Engineer: The target is the MADF domain-containing protein from Trachymyrmex cornetzi.

Target sequence: MEKEEEFDYSNTYDASPDDLELIKLVRSNPGLWNNSLKIYNKIEEKNLVWSMIGQNLSTPLSGLDAQKKFSNLRSTFGRLYKKVVQSQPKSGSAGNHPVYIPSWPLYNELLFLKDAIKPRK

Starting minibinder sequence: DDEDDGEEGEEDEEEIEELKKEAKFLKIQLKILFPLFEKTNKEKQKAKDSKESKELQKIKKKLFKIAMELIPKLYVIIQEAEDKEEELKQQ

Co-folded model of the target and the binder:
């Protein structure tokens, strides 16, 4: 039996309550992800915020571990978001191409990242 | 040469320095809160009964609320200081 080329096991797992908790805290702190804010470029200040978020989790993490965990979630979101954008029909298409809809439960919780990310070519 | 406006430049520089002092003070407050937060988490892990654990959870929530009140103030002050520095450089 051959493996599927689209090998994304994140779509087959339930969302972790710890992951959702982390995402909500990061979303509430735009300096961690909104590059239009001056504090986004202030590494020491951001590290303080990451440390406070990590300690507030139900299973406490260091600031570094909280940041790394969120970076992995953002990377997964970015791959799925790219598939969504690339699946959208171009003007004049026949219109029988289905738009990709991610099944990952955390995808919608991370949509705030698309508004803060600079457009790619 | 026209009017002398060097007095205005010095007043702006003083304002920027006061904003930077305020930002430094807020960062110090956050740095003081972090060890208290860590200690509270460690004590909560060691708690032997649910009453002690509930009291430690209340302390944890209060510490986090204080931090979340300070962080937006820090953002605003950093933004204001850098905006004024940018204005000064355009003179």
């Amino acid at each position: 039996m051959e493996k599927e080329e689209e090998f994304d096991y994140s779509n087959t797992y339930d969302a972790s309550p710890d992951d959702l908790e982390l995402i909500k805290l990061v979303r509430s702190n735009p300096g961690l992800w909104n590059n239009s804010l001056k504090i986004y470029n202030k590494i020491e200040e951001k590290n303080l915020v990451w440390s406070m978020i990590g300690q507030n989790l139900s299973t406490p993490l260091s600031g570094l571990d909280a940041q790394k965990k969120f970076s992995n979630l953002r990377s997964t979101f970015g791959r799925l978001y790219k598939k969504v954008v690339q699946s959208q029909p171009k003007s004049g298409s026949a219109g029988n191409h289905p738009v990709y809809i991610p099944s990952w439960p955390l995808y919608n919780e991370l949509l705030f990242l698309k508004d803060a990310i600079k457009p790619r070519k | 040469d026209d009017e002398d406006d060097g007095e205005e430049g010095e007043e702006d520089e003083e304002e920027i320095e006061e904003l930077k002092k305020e930002a430094k003070f807020l960062k110090i407050q956050l740095k003081i809160l972090f060890p208290l937060f860590e200690k509270t988490n460690k004590e909560k892990q060691k708690a032997k009964d649910s009453k002690e654990s509930k009291e430690l959870q209340k302390i944890k929530k209060k510490l986090f609320k204080i931090a979340m009140e300070l962080i937006p103030k820090l953002y605003v002050i950093i933004q204001e200081a850098e905006d004024k520095e940018e204005e000064l450089k355009q003179q």

Analyst: Every structure and effect here is a prediction, and none rests on a binding measurement.

Engineer: What does F34→Y/A67→D do to the starting binder?

Analyst: It is predicted to be very harmful, leaving no reliable bound model. Both original side chains touch target M52, and binder F34 also reaches target S51 and Q55. Burying aspartate's charge against methionine could be costly, though neither mutation is isolated.

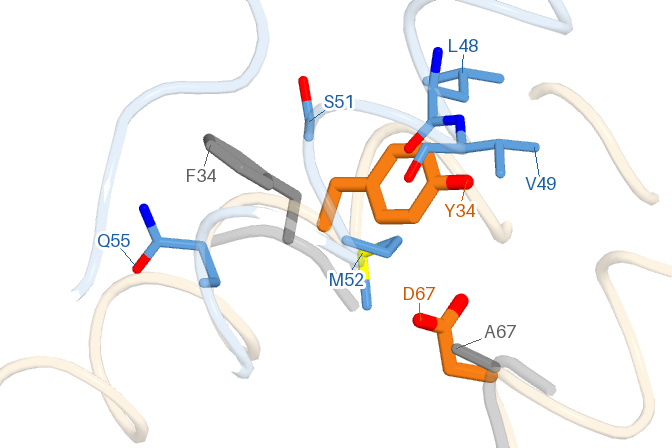
F34→Y/A67→D overlaid on the baseline pose near target S51, M52 and Q55, with old side chains gray, new ones orange and target residues blue. The close-ups each come from a single predicted structure, whose polar contacts are dashed; the description keeps to bonds found in a majority of the models.

Engineer: And F34→Y/N41→T/E82→L?

Analyst: This design is predicted to bind worse. Tyrosine keeps the phenylalanine's contacts, but threonine loses the hydrogen bond to target Q55's backbone, and leucine cannot form the salt bridge to target K42. Binder K60 also loses its backbone bond to target L57. The missing polar links may explain the decline.

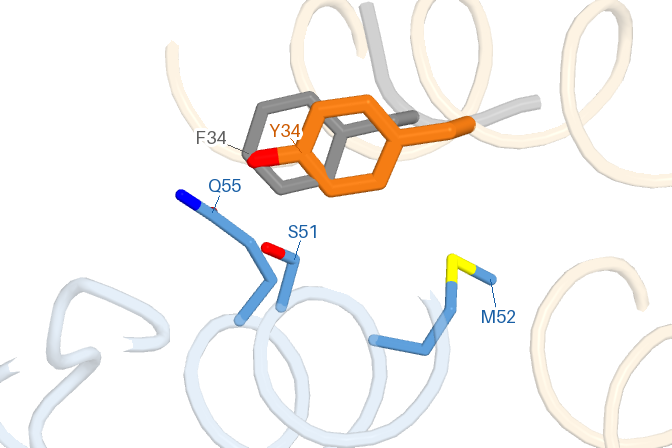
F34→Y beside target S51, M52 and Q55.

Engineer: How about F37→N/N41→L/I78→A?

Analyst: The predicted effect is strongly negative, and the binder cannot be placed with confidence. Leucine's side chain cannot reproduce binder N41's hydrogen bonds to target Q55. The other mutations shrink side chains covering target M52, Q55 and N56 on one side and I39, K42 and E45 on the other.

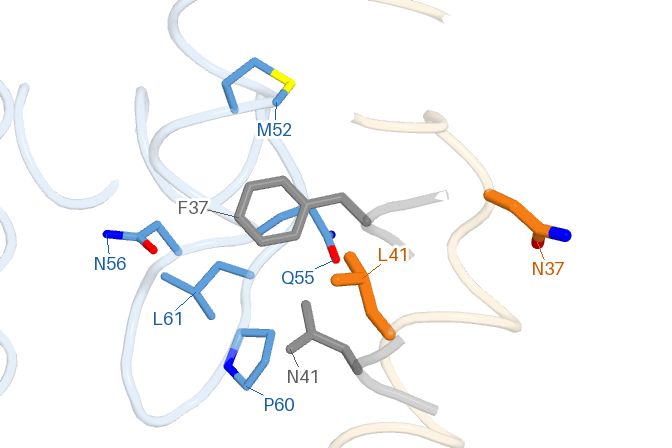
N41→L/F37→N overlaid on the baseline pose near target M52, Q55, N56 and P60.

Engineer: What happens with E38→K/I71→S/Y75→R?

Analyst: Predicted binding is far worse, with no trustworthy complex. The original residues rest against target Q55, V49 and G31/I39, respectively. Serine offers little nonpolar surface to valine, and arginine brings charge beside isoleucine, either of which might contribute.

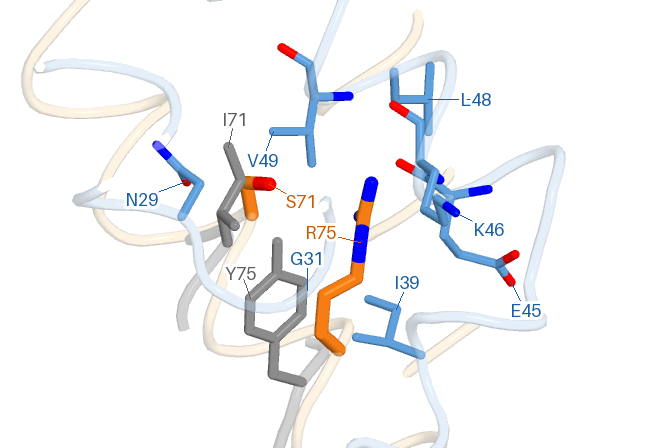
Y75→R/I71→S overlaid on the baseline pose near target G31, I39 and V49.

Engineer: What about L33→D/Y75→F?

Analyst: The pair is predicted to be very harmful, and no dependable binding mode emerges. Binder Y75, beside target G31 and I39, loses only a hydroxyl, whereas L33 becomes charged next to target M52. Chemistry casts more suspicion on the aspartate, without proving it responsible.

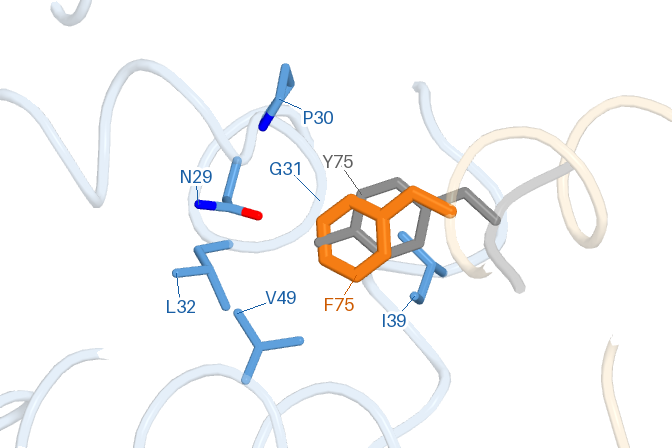
Y75→F near target G31 and I39.

Engineer: And F37→K/M68→V/L74→Y?

Analyst: Its predicted effect is strongly negative, leaving the docking uncertain. Lysine replaces a ring lying on target M52, Q55 and N56, while tyrosine may crowd the space binder L74 fills against target I39 and E45. Binder M68 only grazes target N29 in the baseline.

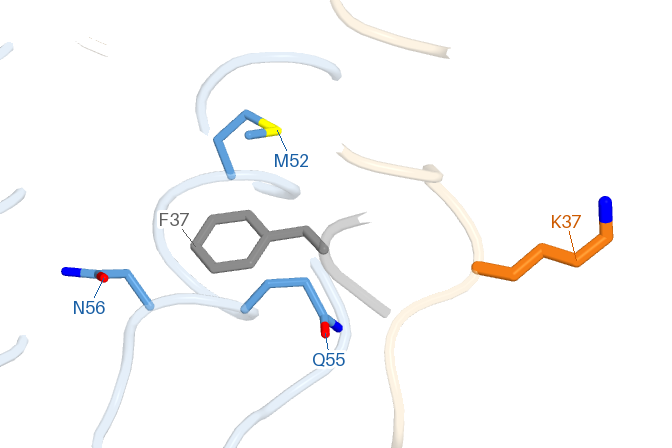
F37→K overlaid on the baseline pose near target M52, Q55 and N56.

Engineer: How does F34→L/Q57→R fare?

Analyst: It is predicted to bind better and becomes the baseline. Leucine keeps target S51 and M52 while releasing Q55, and binder I78 gains contact with target K38. Binder position 57 has no lasting contact before or after. Leucine may fit more comfortably than the ring, but the credit cannot be divided.

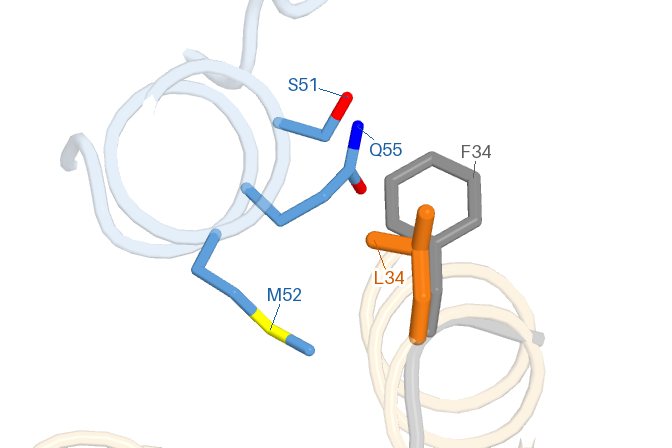
F34→L beside target S51, M52 and Q55.

Engineer: From there, what does K31→N/I71→Y/Q79→W do?

Analyst: The predicted effect is strongly negative. Asparagine loses the salt bridge to target E44, and tryptophan loses the hydrogen bond to target K38's backbone. Tyrosine reaches target I39 as well as V49, but binder I78 loses I39 and K38, suggesting crowding. A new salt bridge from binder D83 to target K38 does not compensate.

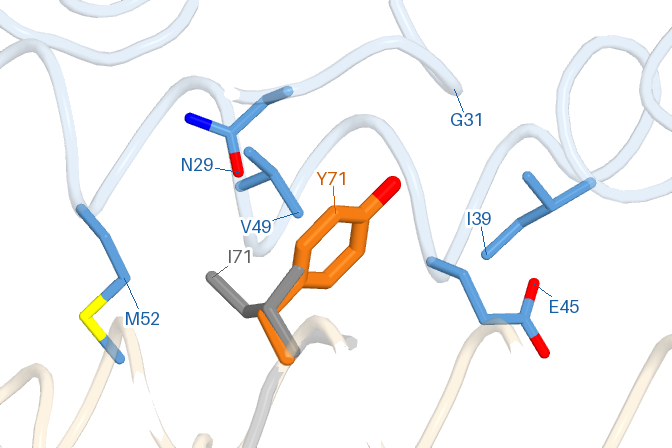
I71→Y near target I39 and V49.

Engineer: And L30→F/K60→Y/I78→V?

Analyst: These are predicted to be very harmful together. Binder position 30 switches from target M52 to L48, and tyrosine bonds to the backbone of target Q55 and N56 instead of Q55 and L57. The shorter valine keeps target I39 and K42 but loses K38 and E45, so reach may matter there.

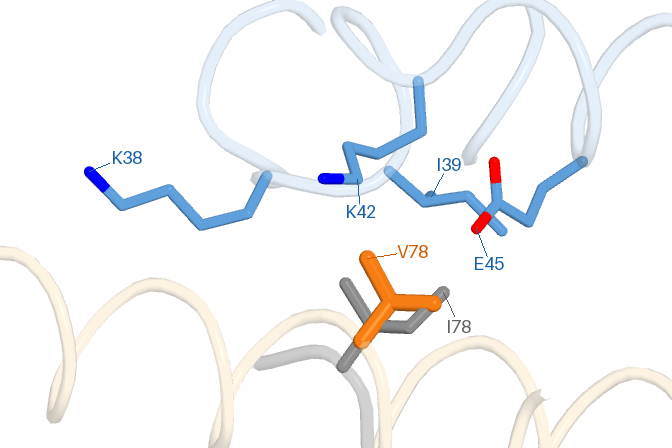
I78→V among target K38, I39, K42 and E45.

Engineer: What comes of F37→L/K44→I/Y75→N?

Analyst: The combination is predicted to be helpful and is carried forward as the baseline. Leucine retains only target Q55, asparagine retains only target I39, and binder position 44 still makes no stable contact. Binder F64 picks up target M52 as L33 releases it. These contacts don't readily explain the gain, but neither aromatic ring appears essential.

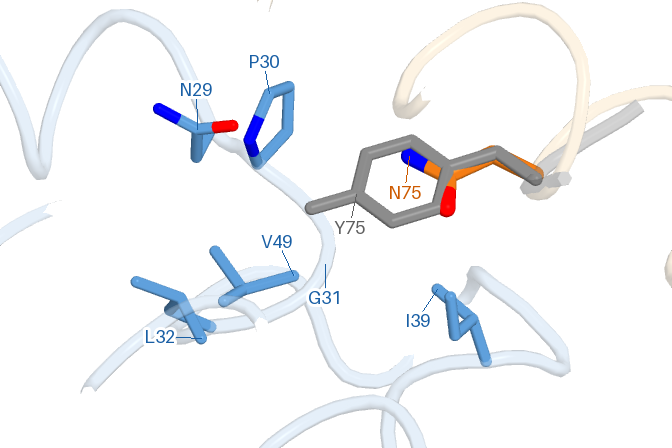
Y75→N near target G31 and I39.

Engineer: What about L30→I/L34→I/N41→P?

Analyst: This design is predicted to bind far worse, with no credible bound arrangement. Both leucines touch target M52, and isoleucine branches closer to the backbone, which could alter the fit. Proline removes binder N41's hydrogen bonds to target Q55 and may distort the first helix.

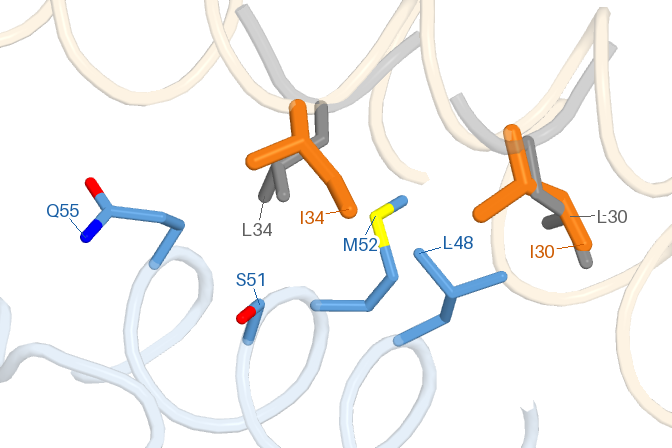
L34→I/L30→I near target L48, S51 and M52.

Engineer: And K31→R/I71→V?

Analyst: They are predicted to be harmless, with no clear gain, so the baseline stays. Arginine preserves the salt bridge to target E44 and the contact with L48, and valine still meets target V49. Both keep the original chemistry, although binder K27 slips off target L48.

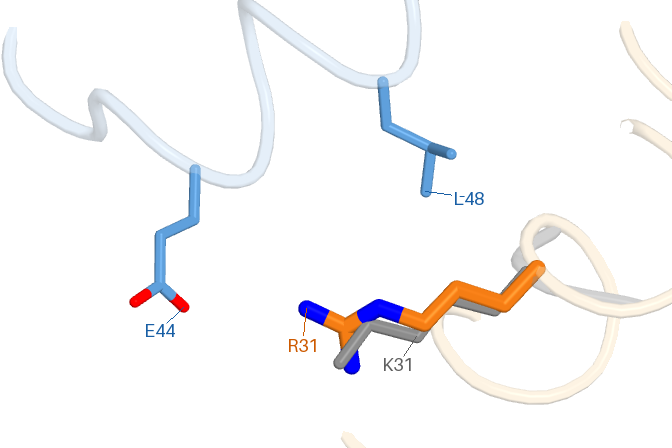
K31→R beside target E44 and L48.

Engineer: How about L34→N/L37→T/F64→N?

Analyst: The predicted effect is negative. Binder position 34 loses target S51, while threonine keeps Q55. At binder position 64, asparagine gains a hydrogen bond to target N56 but gives up L25 and M52, and binder K60 loses its bond to target Q55. The new bond probably cannot replace the hydrophobic cover.

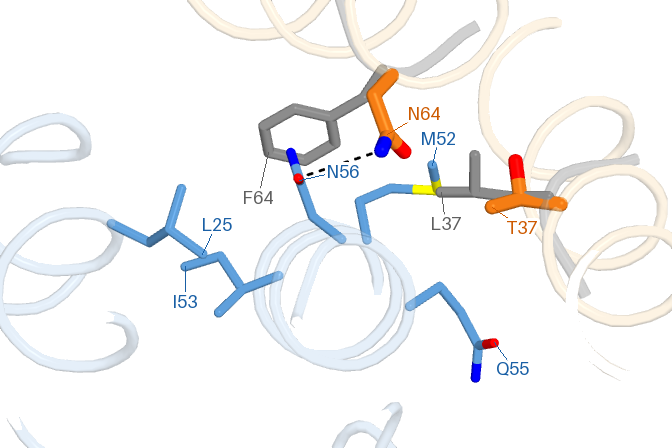
F64→N/L37→T near target L25, M52, Q55 and N56.

Engineer: What does L30→Y/L33→F/E38→P do?

Analyst: It is predicted to be very harmful. Like phenylalanine earlier, tyrosine at binder position 30 meets target L48 instead of M52, and F33 finds no stable partner. Proline still touches target Q55 but may strain the helix. The salt bridge from binder E86 to target K38 also disappears.

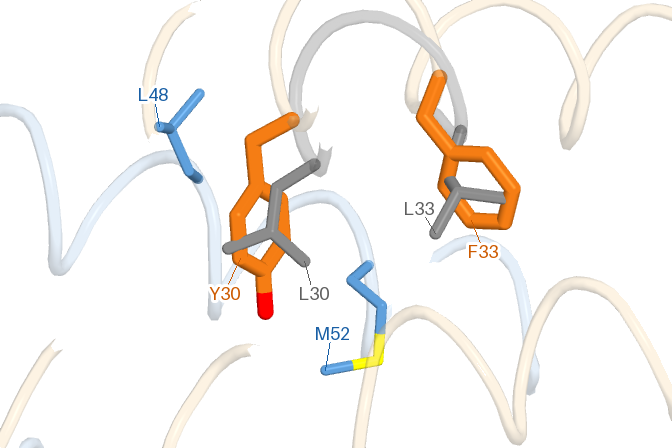
L30→Y/L33→F near target L48 and M52.

Engineer: And D5→E/E38→I?

Analyst: The predicted effect is neutral, and neither is kept. Binder position 5 lies in a loop without steady target contact. Isoleucine rests on target Q55 as glutamate does, suggesting that this contact needs no charge.

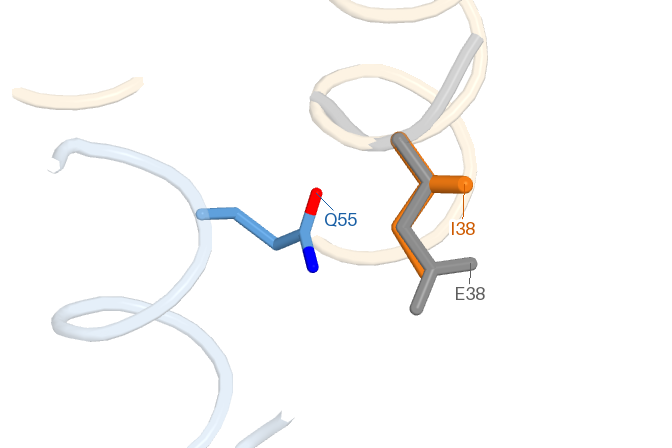
E38→I beside target Q55.

Engineer: What happens with K27→Q/E38→D/E82→L?

Analyst: The design is predicted to bind worse. Glutamine trades salt bridges to target E44 and E45 for a hydrogen bond to E45, the shorter aspartate hardly reaches target Q55, and leucine again loses the bridge to target K42. Binder D83 pairs with target K38, but the lost charge pairs plausibly count for more.

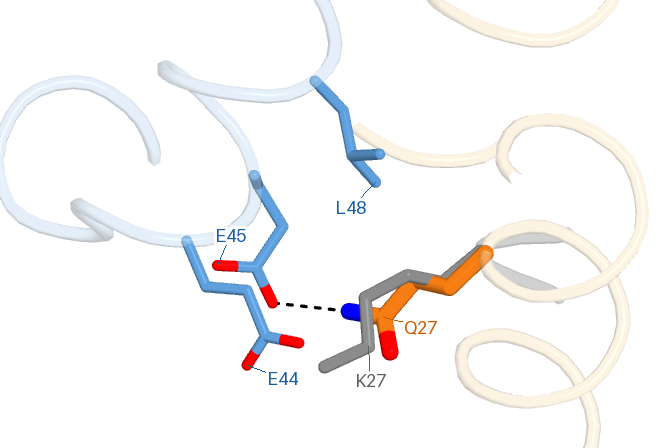
K27→Q near target E44, E45 and L48.

Engineer: How does L34→M/K60→W/I78→A fare?

Analyst: Predicted binding is much worse, and the binder's position is unresolved. Methionine changes the shape against target S51 and M52. Tryptophan replaces a slender lysine bonded to the backbone of target Q55 and L57, and alanine probably leaves a gap beside target I39. Their separate effects are unknown.

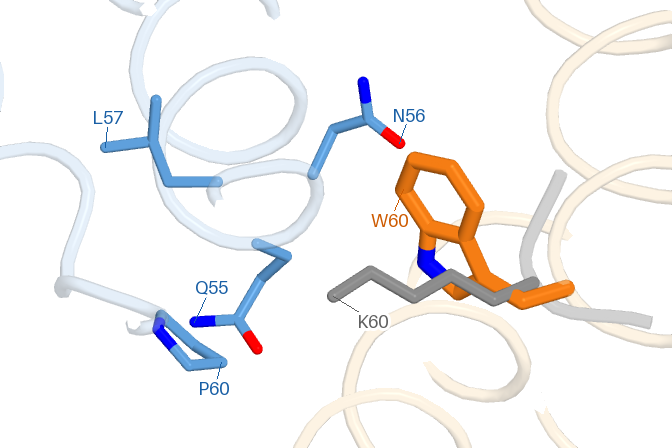
K60→W overlaid on the baseline pose near target Q55, N56 and L57.

Engineer: And L37→S/I71→A/E82→D?

Analyst: The predicted effect is negative. Serine still touches target Q55 and aspartate keeps the salt bridge to target K42, but alanine only brushes target V49 and N29. Binder L33 also replaces L30 against target M52. Since valine is tolerated at binder position 71, alanine may simply be too small.

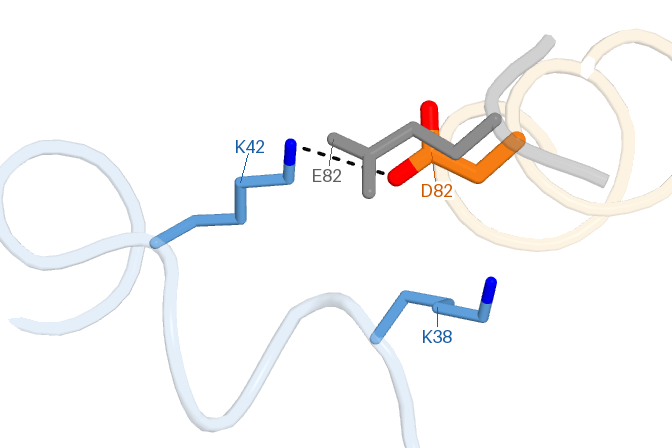
E82→D beside target K38 and K42.

Engineer: What about K31→R/Q79→E?

Analyst: The pair is predicted to be harmless but no improvement, so the baseline stands. Arginine again bridges to target E44. Glutamate retains the hydrogen bond to target K38's backbone, which its oxygens can accept much as glutamine's does.

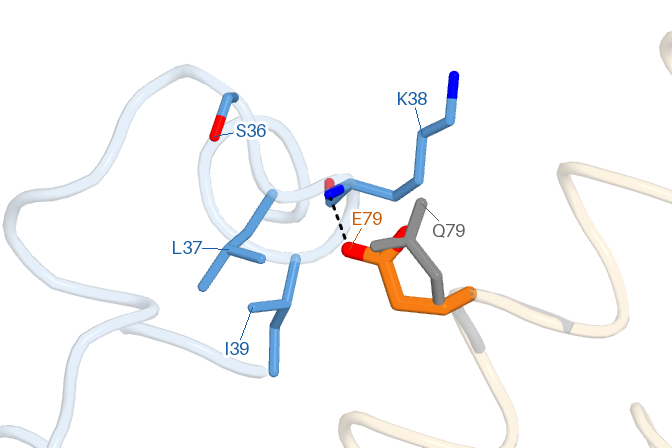
Q79→E near target K38 and I39.

Engineer: Which design is best overall?

Analyst: The one carrying F34→L/F37→L/K44→I/Q57→R/Y75→N, which is predicted to bind far better than the start, with a confidently modelled interface.

Final sequence: DDEDDGEEGEEDEEEIEELKKEAKFLKIQLKILLPLLEKTNKEIQKAKDSKESKELRKIKKKLFKIAMELIPKLNVIIQEAEDKEEELKQQ

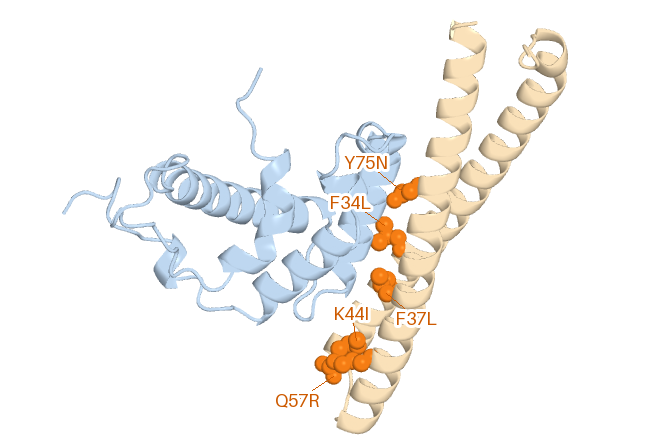
The final complex, with the target pale blue, the binder pale orange and side chains that differ from the start as orange spheres.

Engineer: So what does this target want from a binder?

Analyst: The predictions favor a hydrophobic core across both binder helices. Binder L30, L34, F64 and A67 surround target M52, isoleucine or valine at 71 meets target V49, and L74 and I78 cover target I39. Leucine at 37 and asparagine at 75 suffice without rings.

Around that core, they favor complementary charges: binder K27 and lysine or arginine at 31 facing target E44 and E45, and binder E82 and E86 facing target K42 and K38. Binder N41 and K60 supply hydrogen bonds around target Q55 and L57, and glutamine or glutamate at 79 bonds to target K38's backbone.

They argue against aspartate beside target M52, prolines in the first helix, rings at binder positions 30, 60 or 71, a smaller residue at 78, and lost salt bridges. Those cautions remain inferences, because each such mutation comes with others.